The target was the minor capsid protein from Ligilactobacillus.

Target sequence: MDLTEMLATKINEMQNLPYPCVINYLSENEGLAIYPVVGSATEFADWAGNLTKNIKYEIQMRGTDPQLCINTMWRIASMLDSLEKLDSKNGSYIFQDLNIDNEPSLTDADTSGHFQYTLGFSVQIYQTKGMLNNG

Starting antibody Fv, numbered sequentially along each chain: VH: EVQLQQSGPELVKPGASVKISCKASGYNFSIGSMHWVKQSHGKSLEWVGYTILYNGETGYNQKFKSKATLTLDNSSRTAYMELRSLTSEDSAVYYCVRTGVFEEGSYKIYWGQGTTLTVSS VL: DIKMTQSPSSMYASLGERVTITCKASQGIGKYLSWFQQKPGKSPKTLIYRASRLSDGVPSRFSGSGSGQDYSLTISSLEYEDMGIYYCLQYYSLPLTFGAGTKLELK

Predicted complex (target, then binder):
Amino acid sequence: MDLTEMLATKINEMQNLPYPCVINYLSENEGLAIYPVVGSATEFADWAGNLTKNIKYEIQMRGTDPQLCINTMWRIASMLDSLEKLDSKNGSYIFQDLNIDNEPSLTDADTSGHFQYTLGFSVQIYQTKGMLNNG
Amino acid sequence: EVQLQQSGPELVKPGASVKISCKASGYNFSIGSMHWVKQSHGKSLEWVGYTILYNGETGYNQKFKSKATLTLDNSSRTAYMELRSLTSEDSAVYYCVRTGVFEEGSYKIYWGQGTTLTVSS
Amino acid sequence: DIKMTQSPSSMYASLGERVTITCKASQGIGKYLSWFQQKPGKSPKTLIYRASRLSDGVPSRFSGSGSGQDYSLTISSLEYEDMGIYYCLQYYSLPLTFGAGTKLELK
Repeated sequence: MDLTEMLATKINEMQNLPYPCVINYLSENEGLAIYPVVGSATEFADWAGNLTKNIKYEIQMRGTDPQLCINTMWRIASMLDSLEKLDSKNGSYIFQDLNIDNEPSLTDADTSGHFQYTLGFSVQIYQTKGMLNNG
Repeated sequence: EVQLQQSGPELVKPGASVKISCKASGYNFSIGSMHWVKQSHGKSLEWVGYTILYNGETGYNQKFKSKATLTLDNSSRTAYMELRSLTSEDSAVYYCVRTGVFEEGSYKIYWGQGTTLTVSS
Repeated sequence: DIKMTQSPSSMYASLGERVTITCKASQGIGKYLSWFQQKPGKSPKTLIYRASRLSDGVPSRFSGSGSGQDYSLTISSLEYEDMGIYYCLQYYSLPLTFGAGTKLELK
């Protein structure tokens, strides 16, 4: 299932992003990363036997300019909140909705002057039986 | 607010066909599946079949396979059930039911208001 | 086809009484069971999905339980607005099948 890759691609299409968004990796010094929240997924079968899933994500940004970090994170949050579609490239899911769960906030600061900001969101997807077999 | 709006009551003669509509309001029509349920007076509910809203794929209860045709029009956000070769046994209230919608951490099942079909000679 | 046997077919109960309605499936259905309420002249309203999960806006006096073939709906303390017909539905396998209904009336 390519949902995480499609989210990262969508973020990386944004203008004037100071760092590329990388999956599951945040540089010790400066960077931008997206993480699926392990064990957070919930799923429900519909009457046709297809699955509705809710999957939680975090985006983390680290840098030395806290104003740049918070402004970038709010731009990302606004873009994600406005998404109406996010097509899979390999037909493994149908995008349903996206909700911001936790607005951007400072979550860490180190003694070297690096600040870490985090935002959380959830994505709802629909998967047919055929999509699950291709997965 | 009404999530599913069905077409109005129908009075038809035996042997005719009827097409019942179910229009969805709200966001993304392609999410989930649309089901049709028959309720006869004095009888339990019977499942007719479904249409997957993303791709129009259908499945039918064998009892209704020669009776019903399920179709979809994405541009008008409307699902249809056509019933053919009508007899008095087809007189019932028909519901559309949308499933597979997940909103605000909760699984949603939306029922239409029902369409009364009367087949009279 | 999976047969859903619902009981009782009708019952009278007093306000504040604990009410239990049952559904038995002809085979195991993996908790893919829903409960609906229908009032006269109205469309059904979903109460419970996945055997035990309460739908939004449904009062906490409603609960569902069961596994395998045996399922129940409980109203912990009956209220006047709870009158109507209750149905179960299995959505484990096609065709979907419903119970025959339980009519609940005030004593």

All structures and effects on binding described here came from calculation, not from experiment.

## Round 1: heavy 109

Heavy Ile109Met, in CDR-H3, was neither favored nor disfavored by the calculation. The isoleucine had only grazed target Trp47, whereas the longer methionine lay against it. The closer contact brought no predicted benefit, and the starting design remained the running best.

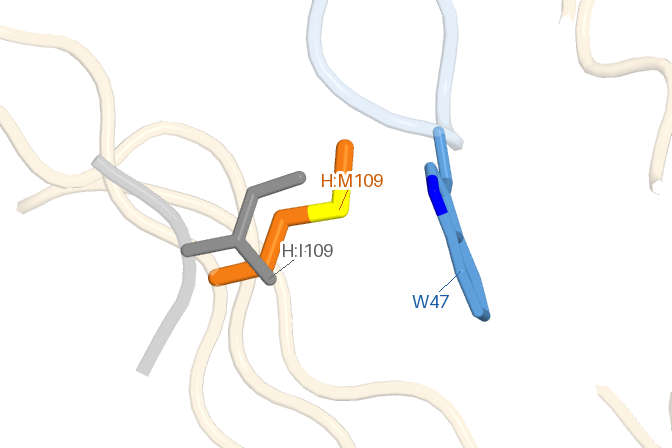
Heavy Ile109Met beside target Trp47, with the old side chain gray, the new one orange and the target blue. Dashes in these pictures mark polar contacts in a single prediction; some don't hold up in repeat predictions, and the text doesn't count them.

## Round 2: light 91

The calculation disfavored light Tyr91Gly, in CDR-L3, and it was dropped. The tyrosine had rested against target Trp47, while glycine made no lasting contact with the target. Removing the ring probably left part of the large indole uncovered, and may also have loosened the loop.

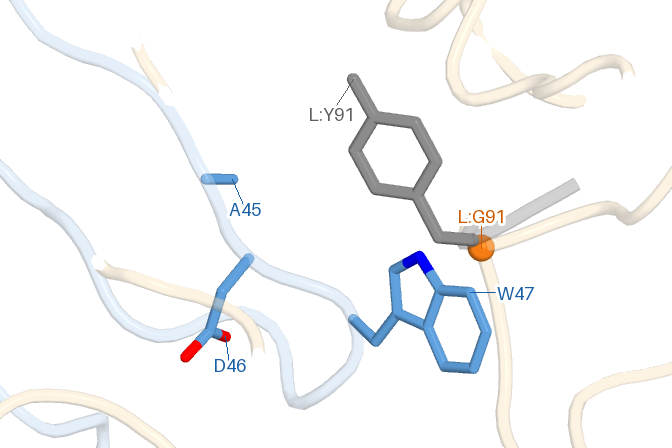
Light Tyr91Gly with target Ala45, Asp46 and Trp47.

## Round 3: heavy 32

Heavy Gly32Tyr, in CDR-H1, was strongly disfavored and discarded. The glycine had sat just within reach of target Asp46 and Tyr126. The variant could not be placed reliably on the target, so its contacts were unknown, but a plausible reading is that this spot had no room for an aromatic ring.

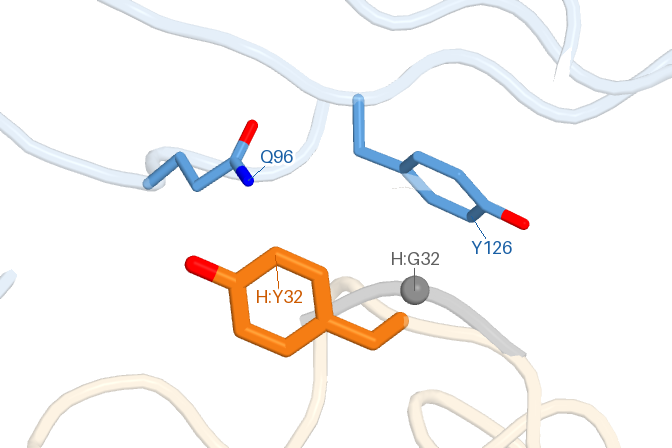
Heavy Gly32Tyr laid onto the earlier design's pose, with target Gln96 and Tyr126.

## Round 4: heavy 54 and 102, light 49

Heavy Tyr54Leu in CDR-H2, heavy Phe102Asp in CDR-H3 and light Tyr49Arg in the framework came together, and the calculation strongly disfavored the set. None was kept.

Heavy Tyr54 had covered target Ile94 and Met131, heavy Phe102 had lain across target Phe44, Thr52, Asn54 and Gln124, and light Tyr49 had also met Phe44. No dependable model of the new complex emerged. Trading aromatic neighbors of Phe44 for charged groups may have been costly, though no replacement was tested separately.

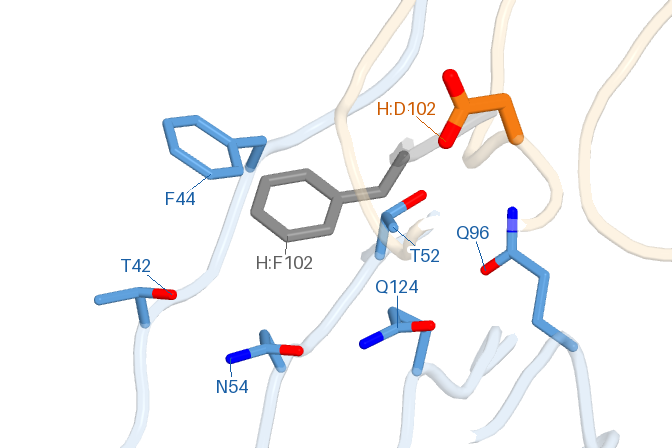
Heavy Phe102Asp laid onto the earlier design's pose, with target Thr42, Phe44, Thr52, Asn54, Gln96 and Gln124.

## Round 5: heavy 50 and 99

The pairing of heavy Tyr50Phe in CDR-H2 with heavy Thr99Ala in CDR-H3 was disfavored and set aside. Phenylalanine touched target Ala48 as the tyrosine had. Alanine still met target Trp47 but, lacking a hydroxyl, lost the threonine's hydrogen bond to that residue's backbone. This bond seemed the likelier cause, although a contribution from heavy position 50 could not be excluded.

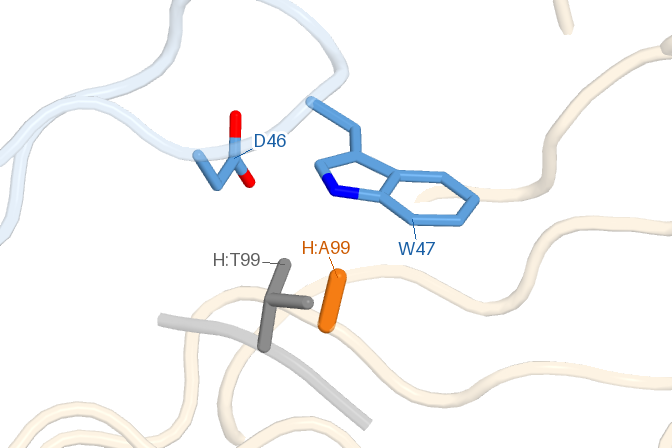
Heavy Thr99Ala with target Asp46 and Trp47.

## Round 6: heavy 102

Heavy Phe102Met, in CDR-H3, was favored by the calculation and became the running best. Methionine kept the ring's contacts with target Phe44, Thr52, Asn54 and Gln124, and its backbone formed a hydrogen bond to target Gln96. Nearby, heavy Tyr107 gained contact with target Thr52.

Since the new bond came from the main chain, any role of the side chain in it was indirect. A flexible hydrophobic residue perhaps let the loop settle more comfortably on the target's strands.

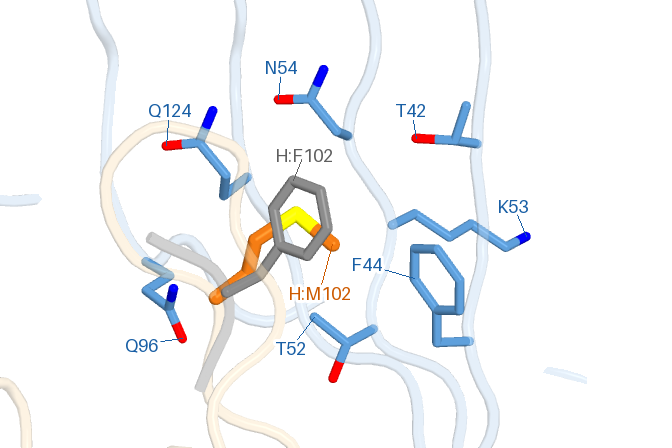
Heavy Phe102Met among target Phe44, Thr52, Asn54, Gln96 and Gln124.

## Round 7: heavy 107, light 32 and 96

The calculation was indifferent to the combination of heavy Tyr107Phe in CDR-H3, light Tyr32Val in CDR-L1 and light Leu96Pro in CDR-L3, so the running best stood.

Without its hydroxyl, heavy 107 lost a hydrogen bond to the backbone of target Ala45, but the ring lay against target Phe44, Ala45, Asp46 and Thr52. Light Val32 let go of Ala45, and light Pro96 only brushed target Trp47, which the leucine had helped cover. Elsewhere, heavy Asn28 and Gly100 gained hydrogen bonds to target Gln96, and light Arg50 reached Phe44. The gains and losses may simply have cancelled.

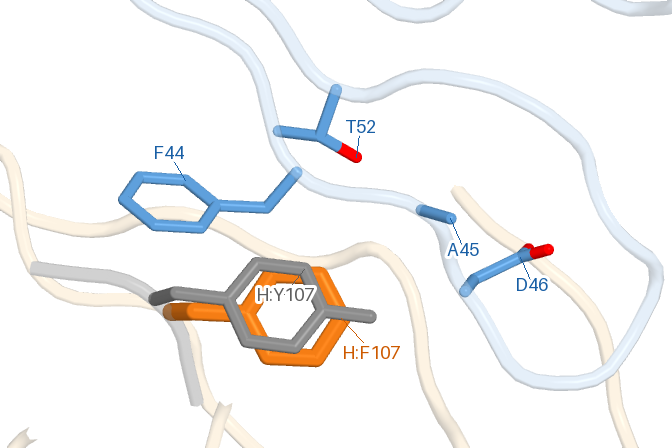
Heavy Tyr107Phe with target Phe44, Ala45, Asp46 and Thr52.

## Round 8: heavy 33, 102 and 104

Heavy Ser33Thr in CDR-H1, together with the reversion Met102Phe and Glu104Gly in CDR-H3, was disfavored and not carried forward.

Heavy 33 exchanged its hydrogen bond to target Asp46 for bonds to target Asn50 and Tyr126. Heavy Phe102 lost touch with target Asn54 but kept the backbone bond to target Gln96, which therefore did not require methionine. Heavy Gly104 gave up a faint contact with target Asn99. Although heavy Tyr107 and light Tyr91 now met Asp46, Tyr107 left target Thr52, and heavy Thr99 and Tyr107 lost their bonds to the target backbone. This suggested a poorer overall seating that could not be traced to one replacement.

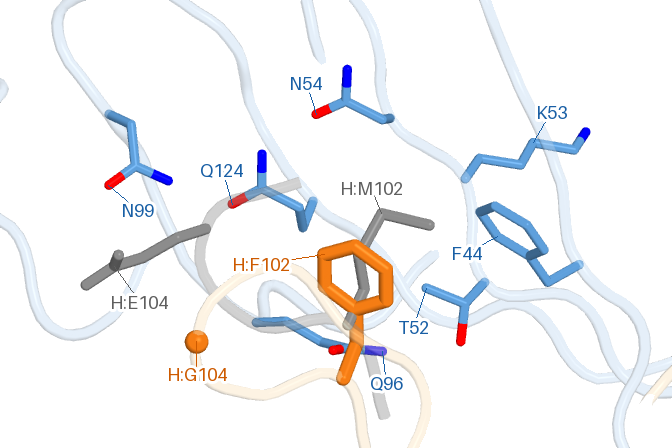
Heavy Met102Phe and Glu104Gly with target Phe44, Thr52, Asn54, Gln96, Asn99 and Gln124.

## Round 9: heavy 52, light 53

Heavy Ile52Arg in CDR-H2 and light Arg53Ser in CDR-L2 were strongly disfavored as a pair, and both were dropped. The isoleucine had skimmed target Ala48, Asn50 and Thr128, and the light-chain arginine had leaned on target Phe44. The variant's placement was too uncertain to read contacts from. A long, charged side chain may have crowded the first site, or serine may have left Phe44 less covered.

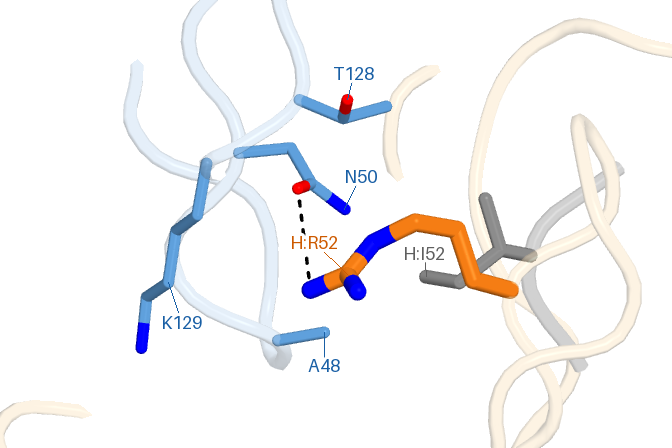
Heavy Ile52Arg with target Ala48, Asn50, Thr128 and Lys129.

## Round 10: heavy 107, light 91

The calculation disfavored heavy Tyr107Ser in CDR-H3 combined with light Tyr91Asn in CDR-L3, leaving the running best unchanged. Serine still touched target Phe44, but lost target Thr52 and the bond to the target Ala45 backbone. Light Tyr49 and Arg53 also came away from Phe44. Asparagine stayed against target Trp47, which heavy Ile109 now met as well. Small polar residues probably covered these aromatic target side chains less well than the tyrosines had.

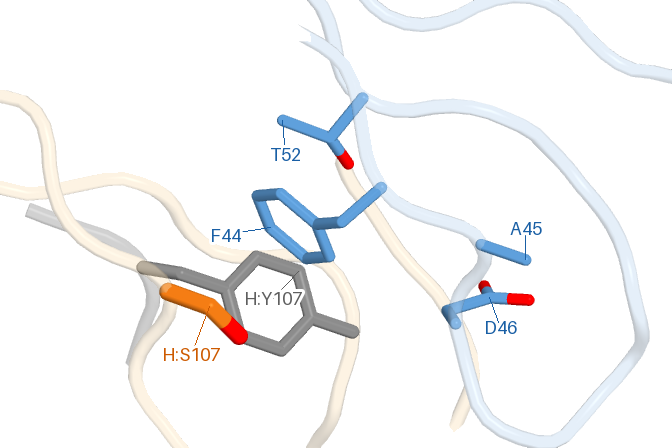
Heavy Tyr107Ser with target Phe44, Ala45, Asp46 and Thr52.

## Round 11: heavy 54 and 99, light 91

A variant carrying heavy Tyr54Gly in CDR-H2, heavy Thr99Val in CDR-H3 and light Tyr91His in CDR-L3 was strongly disfavored and discarded. It gave no trustworthy binding geometry, leaving only the old contacts to reason from. Glycine removed the ring that had covered target Ile94 and Met131. Valine had threonine's shape but no hydroxyl for the backbone of target Trp47, and histidine put a more polar ring where tyrosine had flanked that tryptophan. Any of these could have contributed.

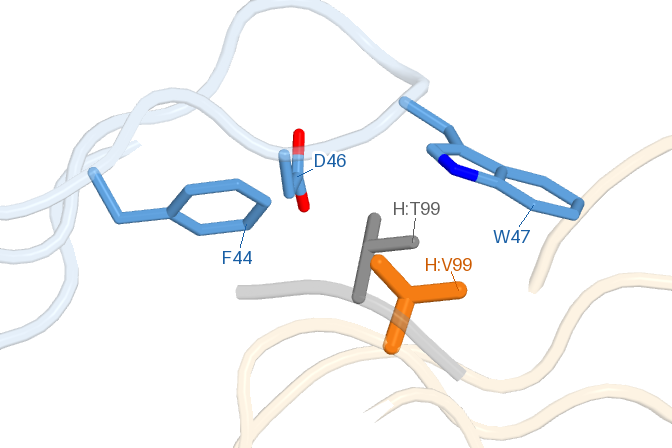
Heavy Thr99Val with target Phe44, Asp46 and Trp47.

## Round 12: heavy 104 and 107

Heavy Glu104Arg and Tyr107Leu, both in CDR-H3, were favored together and joined Met102 in the running best. Arginine lay against target Asn99, which the glutamate had scarcely reached. Leucine held on to target Phe44 and Thr52 without the tyrosine's bond to target Ala45. The backbone of heavy Gly100 gained a hydrogen bond to target Gln96, while heavy Ile31 lost target Ile94.

Read alongside the phenylalanine and serine variants, this suggested that hydrophobic bulk mattered more than the hydroxyl at heavy 107. Which replacement supplied the gain remained open.

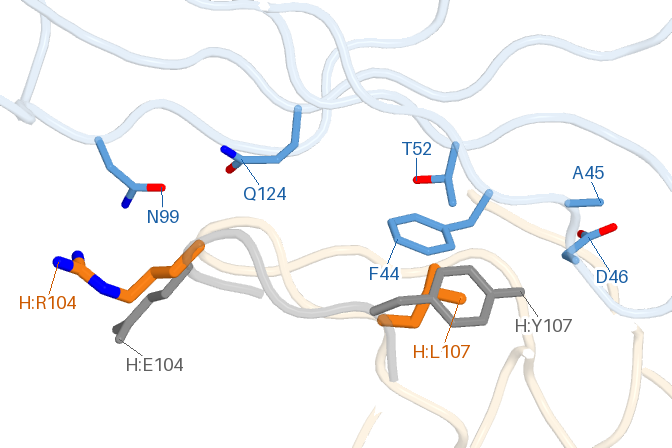
Heavy Tyr107Leu and Glu104Arg with target Phe44, Ala45, Asp46, Thr52, Asn99 and Gln124.

## Round 13: heavy 101

Heavy Val101Pro, in CDR-H3, was strongly disfavored by the calculation and was not kept. Valine had only grazed target Gln96, whereas proline pressed against target Phe44, Thr52, Gln96 and Tyr126. Heavy Arg104 gained a salt bridge to target Asp97, and CDR-H1 added contacts with target Ile94 and Tyr126.

However, heavy Met102 came off Phe44 and Thr52, and heavy Gly100 lost its bond to Gln96. Proline restricts the backbone and lacks an amide hydrogen, so it may have reshaped the loop at the expense of more valuable interactions. The contacts alone did not explain so large a penalty.

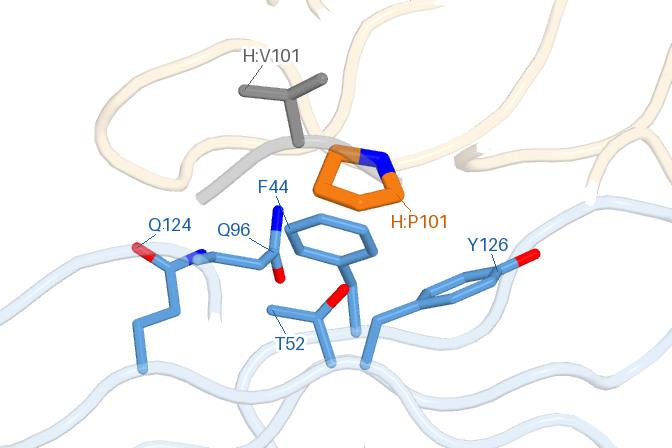
Heavy Val101Pro with target Phe44, Thr52, Gln96, Gln124 and Tyr126.

## Round 14: heavy 50 and 54, light 94

Heavy Tyr50His and Tyr54His in CDR-H2 came with light Leu94His in CDR-L3, and the calculation favored the set, making it the running best. The heavy-chain histidines preserved the tyrosines' contacts, His50 with target Ala48 and His54 with target Ile94 and Met131. Light Leu94 had hardly reached target Trp47, but histidine hydrogen-bonded to its backbone and rested on Ala48. Giving that target loop another polar partner was the most visible explanation, though light His94 was never tested alone.

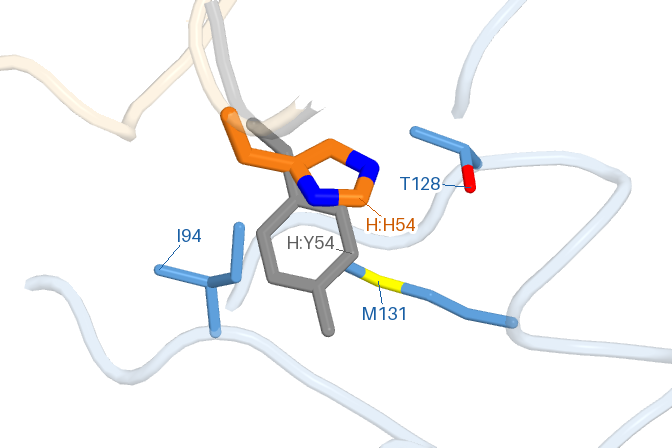
Heavy Tyr54His with target Ile94, Thr128 and Met131.

## Round 15: light 32

Light Tyr32Lys, in CDR-L1, left the calculation essentially unmoved, and the tyrosine stayed. Both residues lay against target Ala45. The lysine's methylene chain could presumably cover a small methyl group about as well as the ring did.

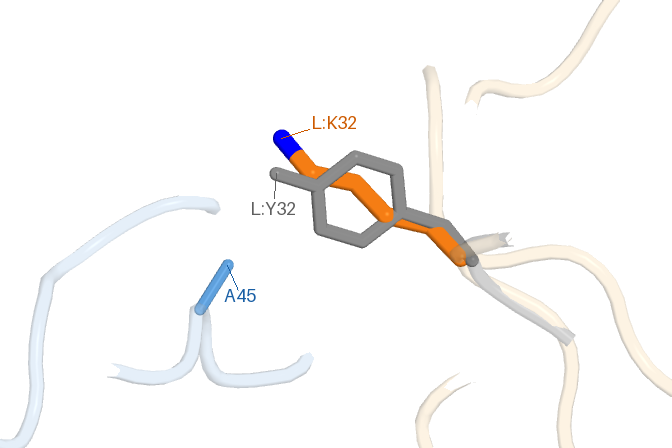
Light Tyr32Lys with target Ala45.

## The overall best and what the target wants

The best design came from round 14 and was strongly favored over the start, with a confidently predicted interface. It carried heavy Tyr50His, Tyr54His, Phe102Met, Glu104Arg and Tyr107Leu, plus light Leu94His.

Final sequence: VH: EVQLQQSGPELVKPGASVKISCKASGYNFSIGSMHWVKQSHGKSLEWVGHTILHNGETGYNQKFKSKATLTLDNSSRTAYMELRSLTSEDSAVYYCVRTGVMERGSLKIYWGQGTTLTVSS VL: DIKMTQSPSSMYASLGERVTITCKASQGIGKYLSWFQQKPGKSPKTLIYRASRLSDGVPSRFSGSGSGQDYSLTISSLEYEDMGIYYCLQYYSHPLTFGAGTKLELK

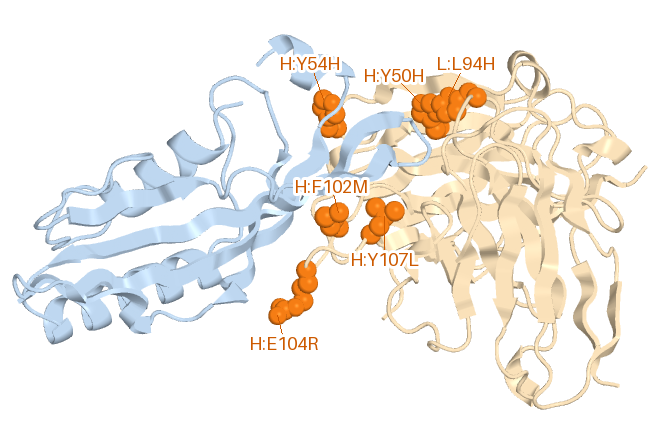
The whole final complex, with the target pale blue, the binder pale orange and the side chains that differ from the start as orange spheres.

The predictions favored enclosing target Trp47 between the chains, using heavy His35, Val97, Thr99 and Trp111 and light Leu89, Tyr91 and Leu96. The preferred arrangement kept tyrosine at light 91 and offered the tryptophan's backbone polar partners in heavy Thr99 and light His94. Heavy Ser33 bonded to target Asp46, while rings at heavy 50 and 54 covered target Ala48 and the Ile94 and Met131 patch, respectively.

Over target Phe44 and Thr52, the calculation preferred methionine to phenylalanine at heavy 102, with light Tyr49, Arg50 and Arg53 flanking Phe44 and the CDR-H3 backbone bonding to target Thr52 and Gln96. Heavy Arg104 extended the interface to target Asn99. A sizeable hydrophobic residue appeared to suit heavy 107, although Leu107 was not among the final model's clear contacts. Heavy Glu103 remained near target Asp97, a possible repulsion that went untested.

Heavy 109 and light 32 tolerated the replacements tried. The predictions argued against tyrosine at heavy 32, proline at heavy 101 and glycine at light 91. Less directly, through combined replacements, they also disfavored aspartate at heavy 102, serine at heavy 107, arginine at heavy 52 and loss of the hydroxyl at heavy 99.